Client: The target is a bacterial DUF559 domain-containing protein.

Target sequence: MKSELERRFLQHLYETGRRLPDQAQPLLPDYPARPDFYYEEARACVFCDGPVHDQPEVRAEDDRVRGDLRDLGYRMIVIRYDQDLEEQTQKYADVFG

Starting binder: MSEKREAVLKRLLNIFYELMIYEAEEKIEKQGDPTEDEYDKFFANAKEKAEEFVEEMKEKLEQ

A model of the two together, with the target as the first chain:
């Protein structure tokens, strides 16, 4: 239940023949954060944001962490629960295939 | 070919297992000091969930 969006994301990538992540929940070497998925070649962090991420306090922390990651050269991809998975993944076809 | 599909399914299993292990570690952290039996059950459950997910994916693309 807790990883439902992450599960749906992986299922979608598999069913549509897109590139799978290299790691799930890795601890990054240069920042104390764990993206939900990581693509090594693109240096891309994927975050799967469920409804809790609409809360102001959570969103403020997300903005801080993701801003810091961008400053370190990471690409940020946010997959939201309330948007179509195909539309979101197609937007980043250079990462997902 | 089934060889290519088998390789993709193996990658999917490994990725999803990493996700389930993280979920299990969070449950252990929230529960406090689990017994050795509870600890073993958390990780056995993570393995089972990952295997079930891959079996579902295998069935969806089976002819």
């Amino acid at each position: 239940m807790k990883s439902e969006l992450e599960r749906r994301f992986l299922q979608h990538l598999y069913e549509t023949g897109r590139r799978l992540p290299d790691q799930a929940q890795p601890l990054l070497p240069d920042y104390p954060a764990r993206p939900d998925f990581y693509y090594e070649e693109a240096r891309a962090c994927v975050f799967c944001d469920g409804p809790v991420h609409d809360q102001p306090e959570v969103r403020a922390e997300d903005d801080r962490v993701r801003g810091d990651l961008r400053d370190l050269g990471y690409r940020m991809i946010v997959i939201r629960y309330d948007q179509d998975l195909e539309e979101q993944t197609q937007k980043y076809a250079d990462v997902f295939g | 070919m089934s060889e290519k599909r088998e390789a993709v399914l193996k990658r999917l299993l490994n990725i999803f297992y990493e996700l389930m292990i993280y979920e299990a570690e969070e449950k252990i952290e929230k529960q406090g000091d689990p017994t050795e039996d509870e600890y073993d059950k958390f990780f056995a459950n993570a393995k089972e969930k990952a295997e079930e997910f891959v079996e579902e994916m295998k069935e969806k693309l089976e002819q």

Consultant: Every structure and every effect on binding here is a computed prediction, not a measurement.

Client: The first step gives the binder phenylalanine in place of Ile15, glutamine in place of Phe53 and arginine in place of Lys60. Keep or toss?

Consultant: Either; predicted binding is about the same, so the starting design stays. Phe15 still meets the target's Leu10 and Pro21, but trades Leu20 and Phe37 for Gln23 and Ala24. Gln53 gives up the old ring's contacts with target Arg7 and Gln11. Gains elsewhere, including a hydrogen bond from binder Arg5 to target Tyr14, may offset the losses.

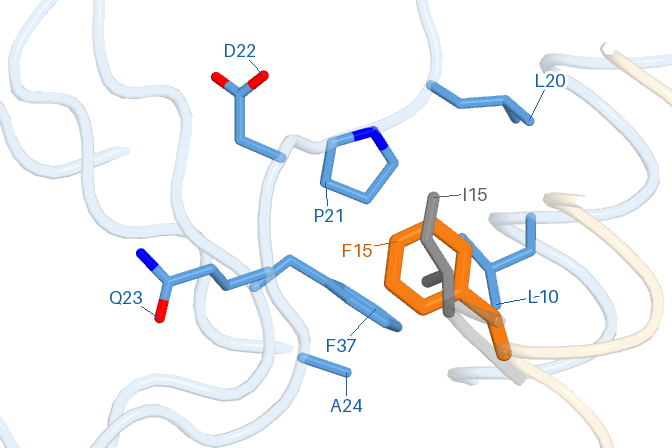
Phenylalanine (orange) in place of Ile15 (gray), with target residues including Leu10, Pro21 and Phe37 in blue. In every panel, a dashed line is a polar contact in that particular model; only those that persist from model to model count as bonds in the text.

Client: Do alanine in place of Ile15, tyrosine in place of Leu19 and asparagine in place of Tyr22 compromise binding?

Consultant: Yes, severely, in the prediction. The original side chains covered target Leu10, Pro21 and Phe37, along with Ser3, Glu6, Gln25 and Arg34. The variant cannot be placed reliably, so lost packing is only a possible explanation.

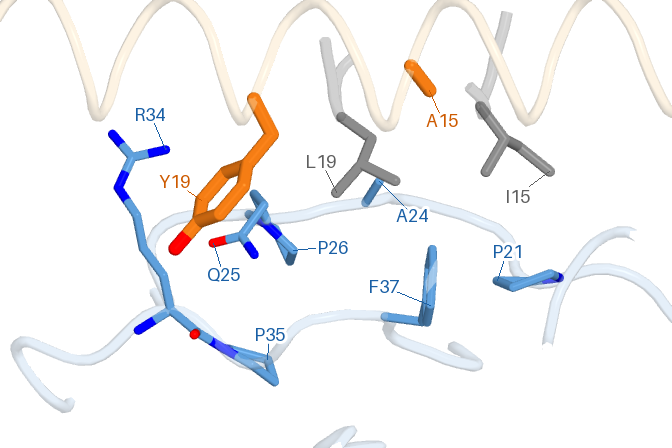
Alanine in place of Ile15 and tyrosine in place of Leu19, overlaid on the earlier pose near target Pro21, Ala24 and Phe37.

Client: Do lysine in place of Ala7, lysine in place of Arg11 and glutamine in place of Leu61 undermine what the binder does well?

Consultant: No, they build on it: predicted binding improves, and this becomes the best design so far. Lys11 keeps the salt bridge to target Asp22 and the hydrogen bond to Leu20's backbone, losing the one to Pro21. Binder Lys7 makes no lasting contact, and Gln61 eases away from target Tyr14, which gains a hydrogen bond from Arg5. These contacts don't clearly explain the improvement.

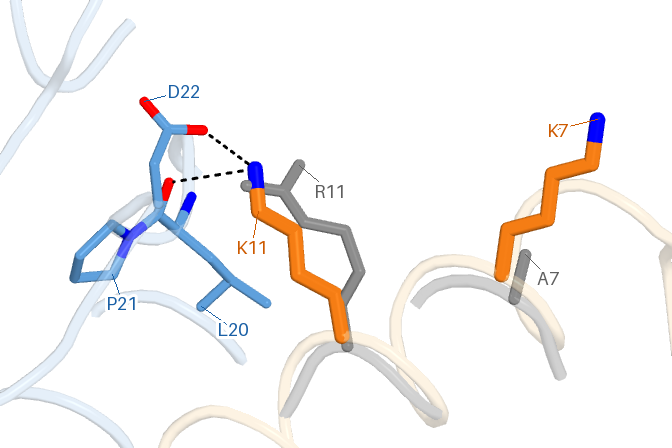
Lysines in place of Arg11 and Ala7, with target Leu20, Pro21 and Asp22.

Client: Judge the variant with isoleucine in place of Leu9, asparagine in place of Glu18 and serine in place of Met57. Does binding drop?

Consultant: Yes, modelled binding drops sharply. Ile9 still rests against target Tyr14, but the shorter Asn18 loses the hydrogen bond to target Ala24's backbone. Ser57 touches Tyr14 and hydrogen-bonds to target Gln11, yet offers much less nonpolar surface than methionine. Both reach and burial may suffer.

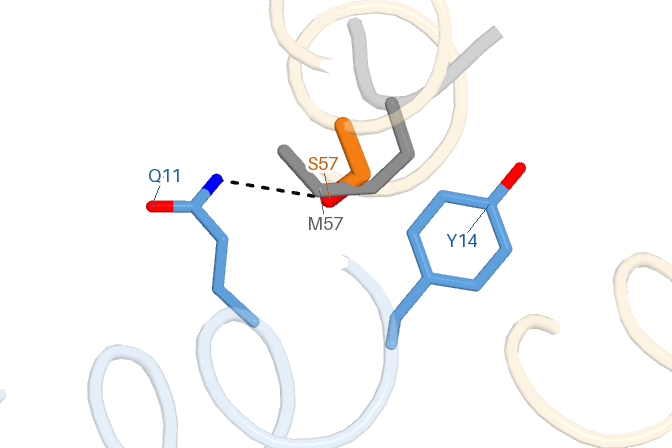
Serine in place of Met57, beside target Gln11 and Tyr14.

Client: Are isoleucine in place of Leu12, glycine in place of Glu23 and arginine in place of Glu25 deleterious?

Consultant: Yes, they are predicted to be highly deleterious. Glycine removes Glu23's hydrogen bonds to the side chain and backbone of target Ser3, and may loosen the binder's helix. Ile12 retains contact with target Tyr14 and Leu20, while position 25 hardly touched the target anyway. The lost bonds are a plausible cause, though isoleucine's shape could also matter.

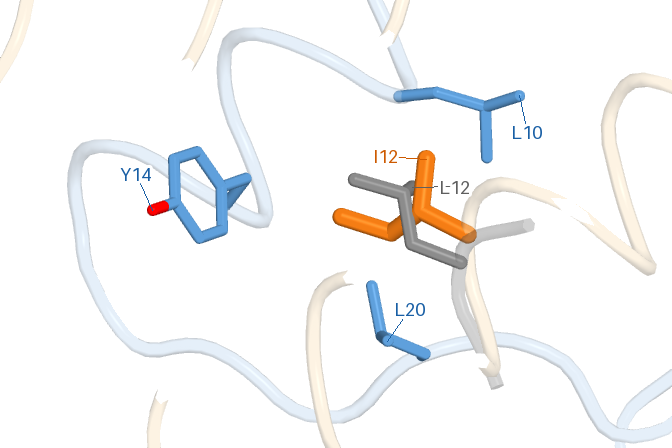
Isoleucine in place of Leu12, with target Leu10, Tyr14 and Leu20.

Client: Are methionine in place of Arg5, leucine in place of Ile15 and serine in place of Tyr22 bad news?

Consultant: Neither good nor bad for predicted binding, so they aren't carried forward. Met5 lies against target Tyr14 without arginine's hydrogen bond. Leu15 keeps target Leu10 and Pro21 but leaves Phe37, and Ser22 keeps target Gln25 but leaves Arg34. A large ring at binder position 22 appears dispensable here.

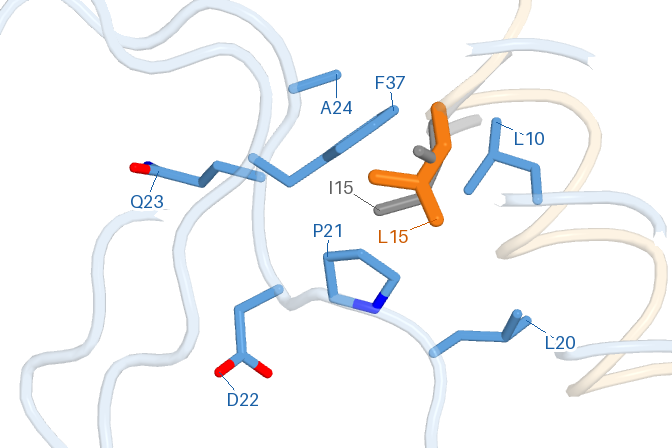
Leucine in place of Ile15, among target Leu10, Pro21, Ala24 and Phe37.

Client: Phenylalanine in place of Leu9, isoleucine in place of Leu12 and leucine in place of Phe16: keep or toss?

Consultant: Toss; computed binding is far worse. Binder positions 9 and 12 keep their partners, while Leu16 shifts from target Arg7 to Leu10. The unchanged Lys11 loses its salt bridge to target Asp22 and its hydrogen bond to Leu20. All three mutations are hydrophobic, which suggests that shape matters to how this helix sits.

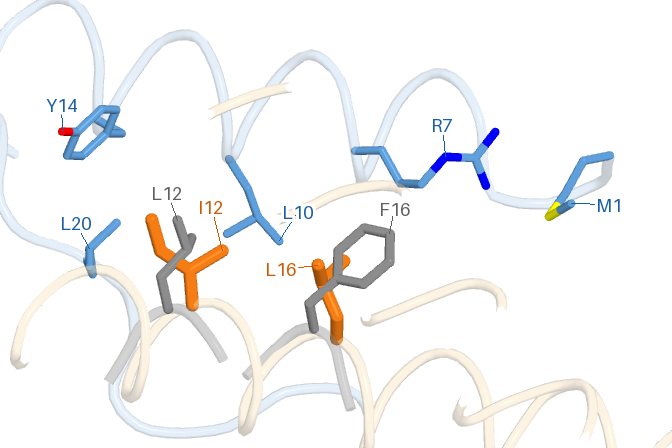
Isoleucine in place of Leu12 and leucine in place of Phe16, with target Arg7, Leu10, Tyr14 and Leu20.

Client: Do tryptophan in place of Arg5, arginine in place of Leu9 and isoleucine in place of Leu19 compromise the best design so far?

Consultant: Yes, predicted binding suffers greatly. Trp5 leans on target Tyr14, but Arg9 abandons that ring. Ile19 moves from target Ser3 and Glu6 to Met1, Ala24 and Phe37, while binder Ile15 loses Phe37. Either the charge at position 9 or this rearranged packing could be responsible.

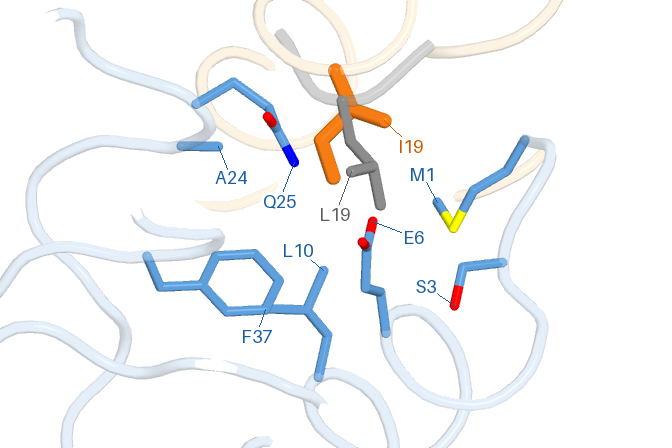
Isoleucine in place of Leu19, with target Met1, Ser3, Glu6, Ala24 and Phe37.

Client: Do phenylalanine in place of Leu9, arginine in place of Leu19 and leucine in place of Tyr22 undermine binding?

Consultant: Yes, badly, by the prediction. No trustworthy bound arrangement emerges, so the new contacts are unknown. Leu19 sat against target Ser3 and Glu6, where a long, charged arginine may fit poorly, but the other mutations could share the blame.

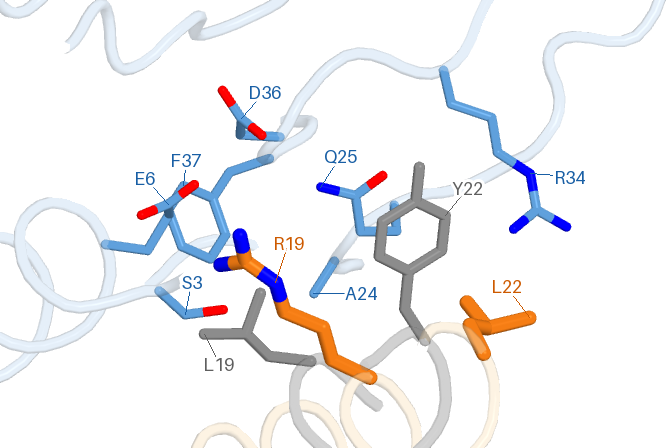
Arginine in place of Leu19 and leucine in place of Tyr22, overlaid on the earlier pose near target Ser3, Glu6, Gln25 and Arg34.

Client: Judge threonine in place of Ile15, glutamine in place of Glu18 and glutamine in place of Glu26. Does binding drop?

Consultant: No, predicted binding holds steady, and the best design so far stays. Thr15 fits against target Leu10, Pro21 and Phe37 and hydrogen-bonds to Pro21's backbone. Gln18 preserves the bond to target Ala24 that asparagine lost, suggesting length matters more than charge. Binder Glu26's salt bridge to target Lys2 disappears without evident cost.

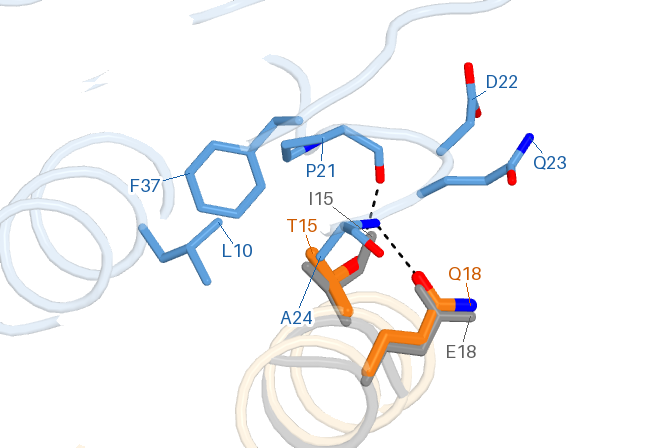
Threonine in place of Ile15 and glutamine in place of Glu18, with target Leu10, Pro21, Ala24 and Phe37.

Client: Are valine in place of Ile15, aspartate in place of Glu38 and arginine in place of Lys60 deleterious?

Consultant: No, they are predicted to be advantageous, and all three join the best design so far. Arg60 forms a salt bridge with target Glu15, which lysine only grazed. The smaller Val15 keeps target Leu10, Pro21 and Phe37 while releasing Asp22 and Gln23, and binder Phe16 now reaches Leu10. Binder Asp38 lies off the interface. The charge pair and adjusted packing may both help; Arg60 made no such bridge in the first step.

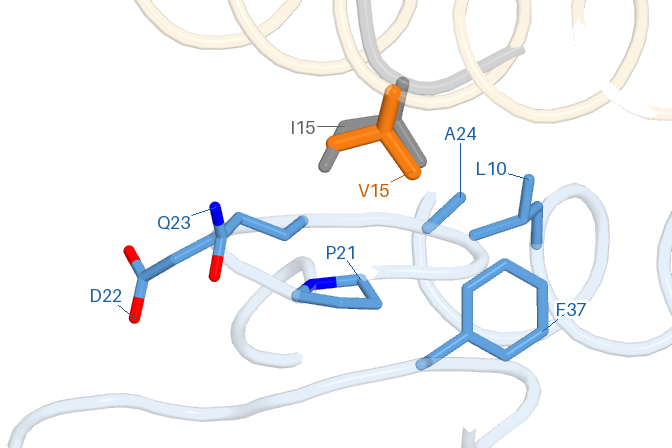
Valine in place of Ile15, with target Leu10, Pro21 and Phe37.

Client: Are valine in place of Arg5, leucine in place of Val8 and glutamine in place of Glu25 bad news?

Consultant: No, modelled binding is much the same, and they aren't adopted. Leu8 meets target Tyr14 as valine did. Binder positions 5 and 25 make at most glancing contact before or after, so there is probably little to lose.

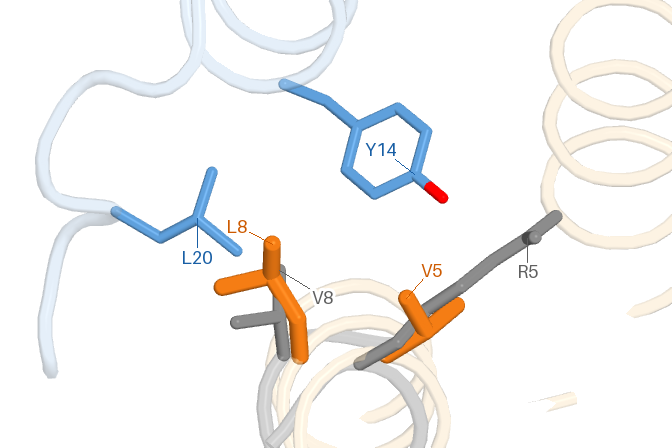
Leucine in place of Val8 and valine in place of Arg5, near target Tyr14 and Leu20.

Client: Phenylalanine in place of Leu9, alanine in place of Glu23 and lysine in place of Arg60: keep or toss?

Consultant: Toss; predicted binding worsens greatly. Phe9 still contacts target Tyr14, and Lys60 maintains the bridge to target Glu15. Ala23, however, loses the hydrogen bonds to target Ser3 and the contact with Lys2. That echoes the glycine result, although every variant carrying Phe9 has also fared badly.

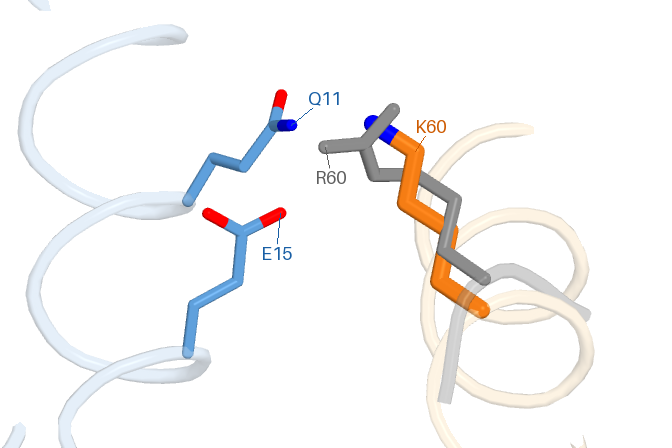
Lysine in place of Arg60, beside target Gln11 and Glu15.

Client: Do threonine in place of Ser2, isoleucine in place of Val8 and asparagine in place of Asp40 compromise binding?

Consultant: No, the prediction roughly matches the best design so far, which stays. Binder positions 2 and 40 remain clear of the target. Ile8 keeps the contact with target Tyr14, so that spot seems to accept several aliphatic shapes.

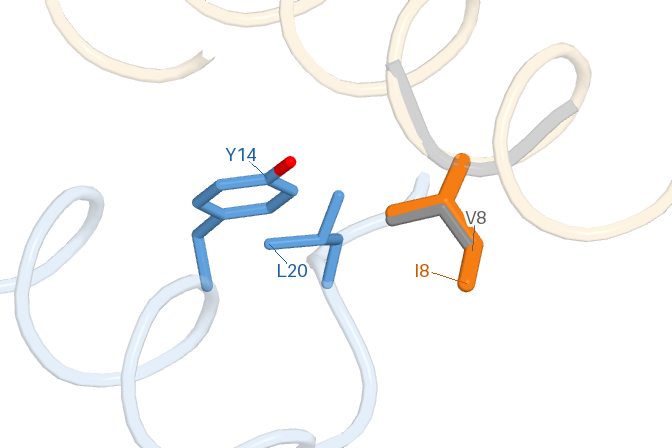
Isoleucine in place of Val8, near target Tyr14 and Leu20.

Client: Do tyrosine in place of Phe16, serine in place of Thr35 and alanine in place of Asp37 undermine the binder?

Consultant: No, its expected binding keeps pace, though nothing is carried forward. Tyr16 stays against target Arg7 but loses Leu10. Binder positions 35, in the loop, and 37, in the second helix, don't engage the target in either form.

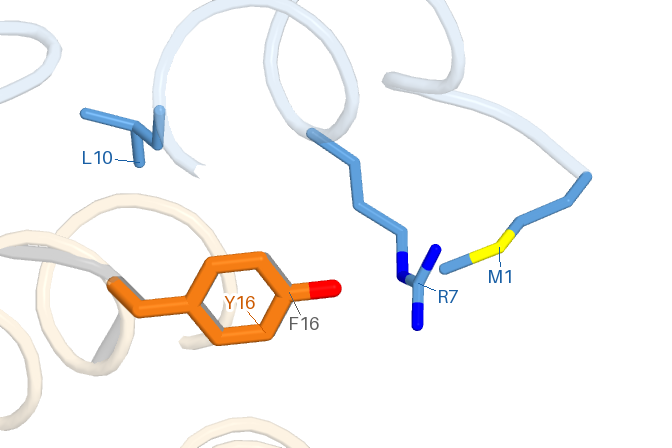
Tyrosine in place of Phe16, with target Met1, Arg7 and Leu10.

Client: Judge isoleucine in place of Val8, tyrosine in place of Phe16 and glutamate in place of Lys30. Does binding drop?

Consultant: No, computed binding holds steady, leaving the best design so far unchanged. Ile8 again meets target Tyr14, and binder Glu30 finds no partner. This time Tyr16 keeps both target Arg7 and Leu10 and adds a hydrogen bond to Arg7. That bond may simply replace one with water.

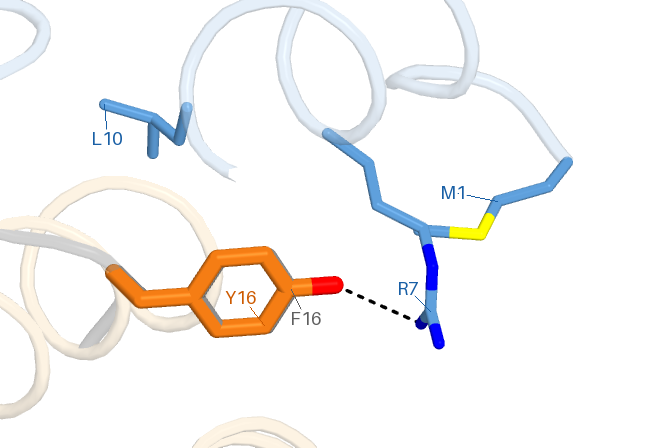
Tyrosine in place of Phe16, near target Met1, Arg7 and Leu10.

Client: Are glutamine in place of Arg5, isoleucine in place of Val15 and proline in place of Tyr22 deleterious?

Consultant: No, they are neutral in the prediction, and aren't kept. Gln5 only brushes target Tyr14, and Ile15 regains target Asp22 and Gln23 while binder Phe16 loses Leu10. Pro22 keeps target Gln25 but not Arg34, and neighboring Glu23 loses its bond to target Ser3's backbone. Proline usually disrupts helices, and the contacts don't explain this tolerance.

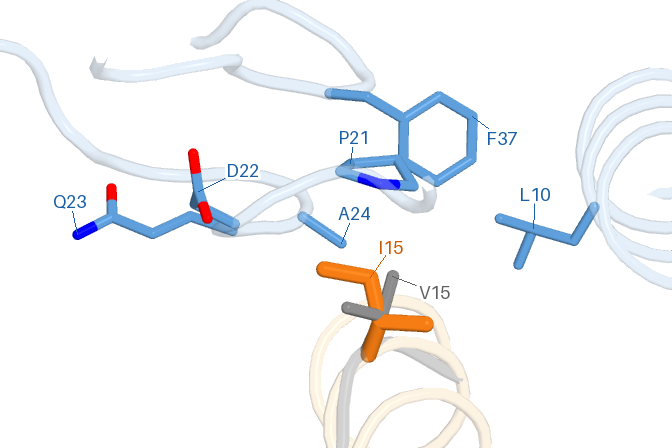
Isoleucine in place of Val15, with target Leu10, Pro21, Asp22, Gln23 and Phe37.

Client: Which design is best overall?

Consultant: The predictions favor the one from the eleventh step, which differs from the start by Lys7, Lys11, Val15, Asp38, Arg60 and Gln61. Its interface is modelled with confidence.

Final binder: MSEKREKVLKKLLNVFYELMIYEAEEKIEKQGDPTEDDYDKFFANAKEKAEEFVEEMKERQEQ

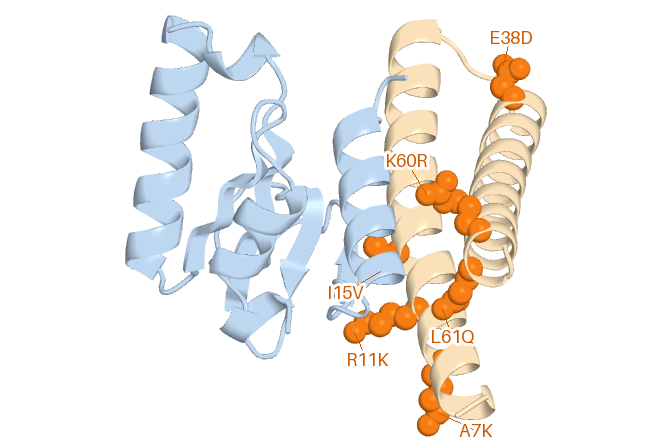
The final complex, with the target pale blue, the binder pale orange and the mutated side chains as orange spheres.

Client: What does this target want from a binder?

Consultant: The predictions favor a closely fitted hydrophobic face on the first helix. Binder Val8, Leu9 and Leu12 gather around target Tyr14, joined by Met57 from the second helix. Position 15 faces target Leu10, Pro21 and Phe37; valine or isoleucine suits it, and leucine, threonine and phenylalanine are tolerated. Position 16 appears to prefer an aromatic ring against target Arg7, and position 19 a leucine.

Around that face, the favored binder has a positive side chain at 11 for target Asp22, another at 60 for target Glu15, glutamate or glutamine at 18 for target Ala24's backbone, and glutamate at 23 for target Ser3. Binder positions 5, 8 and 22 allow more variety.

The predictions argue against replacing the binder's Leu9, Leu12 or Leu19, stripping away Glu23's side chain, or introducing Ala15, Leu16, Asn18 or Ser57. Each of those mutations came with others, so none is individually shown to cause a loss.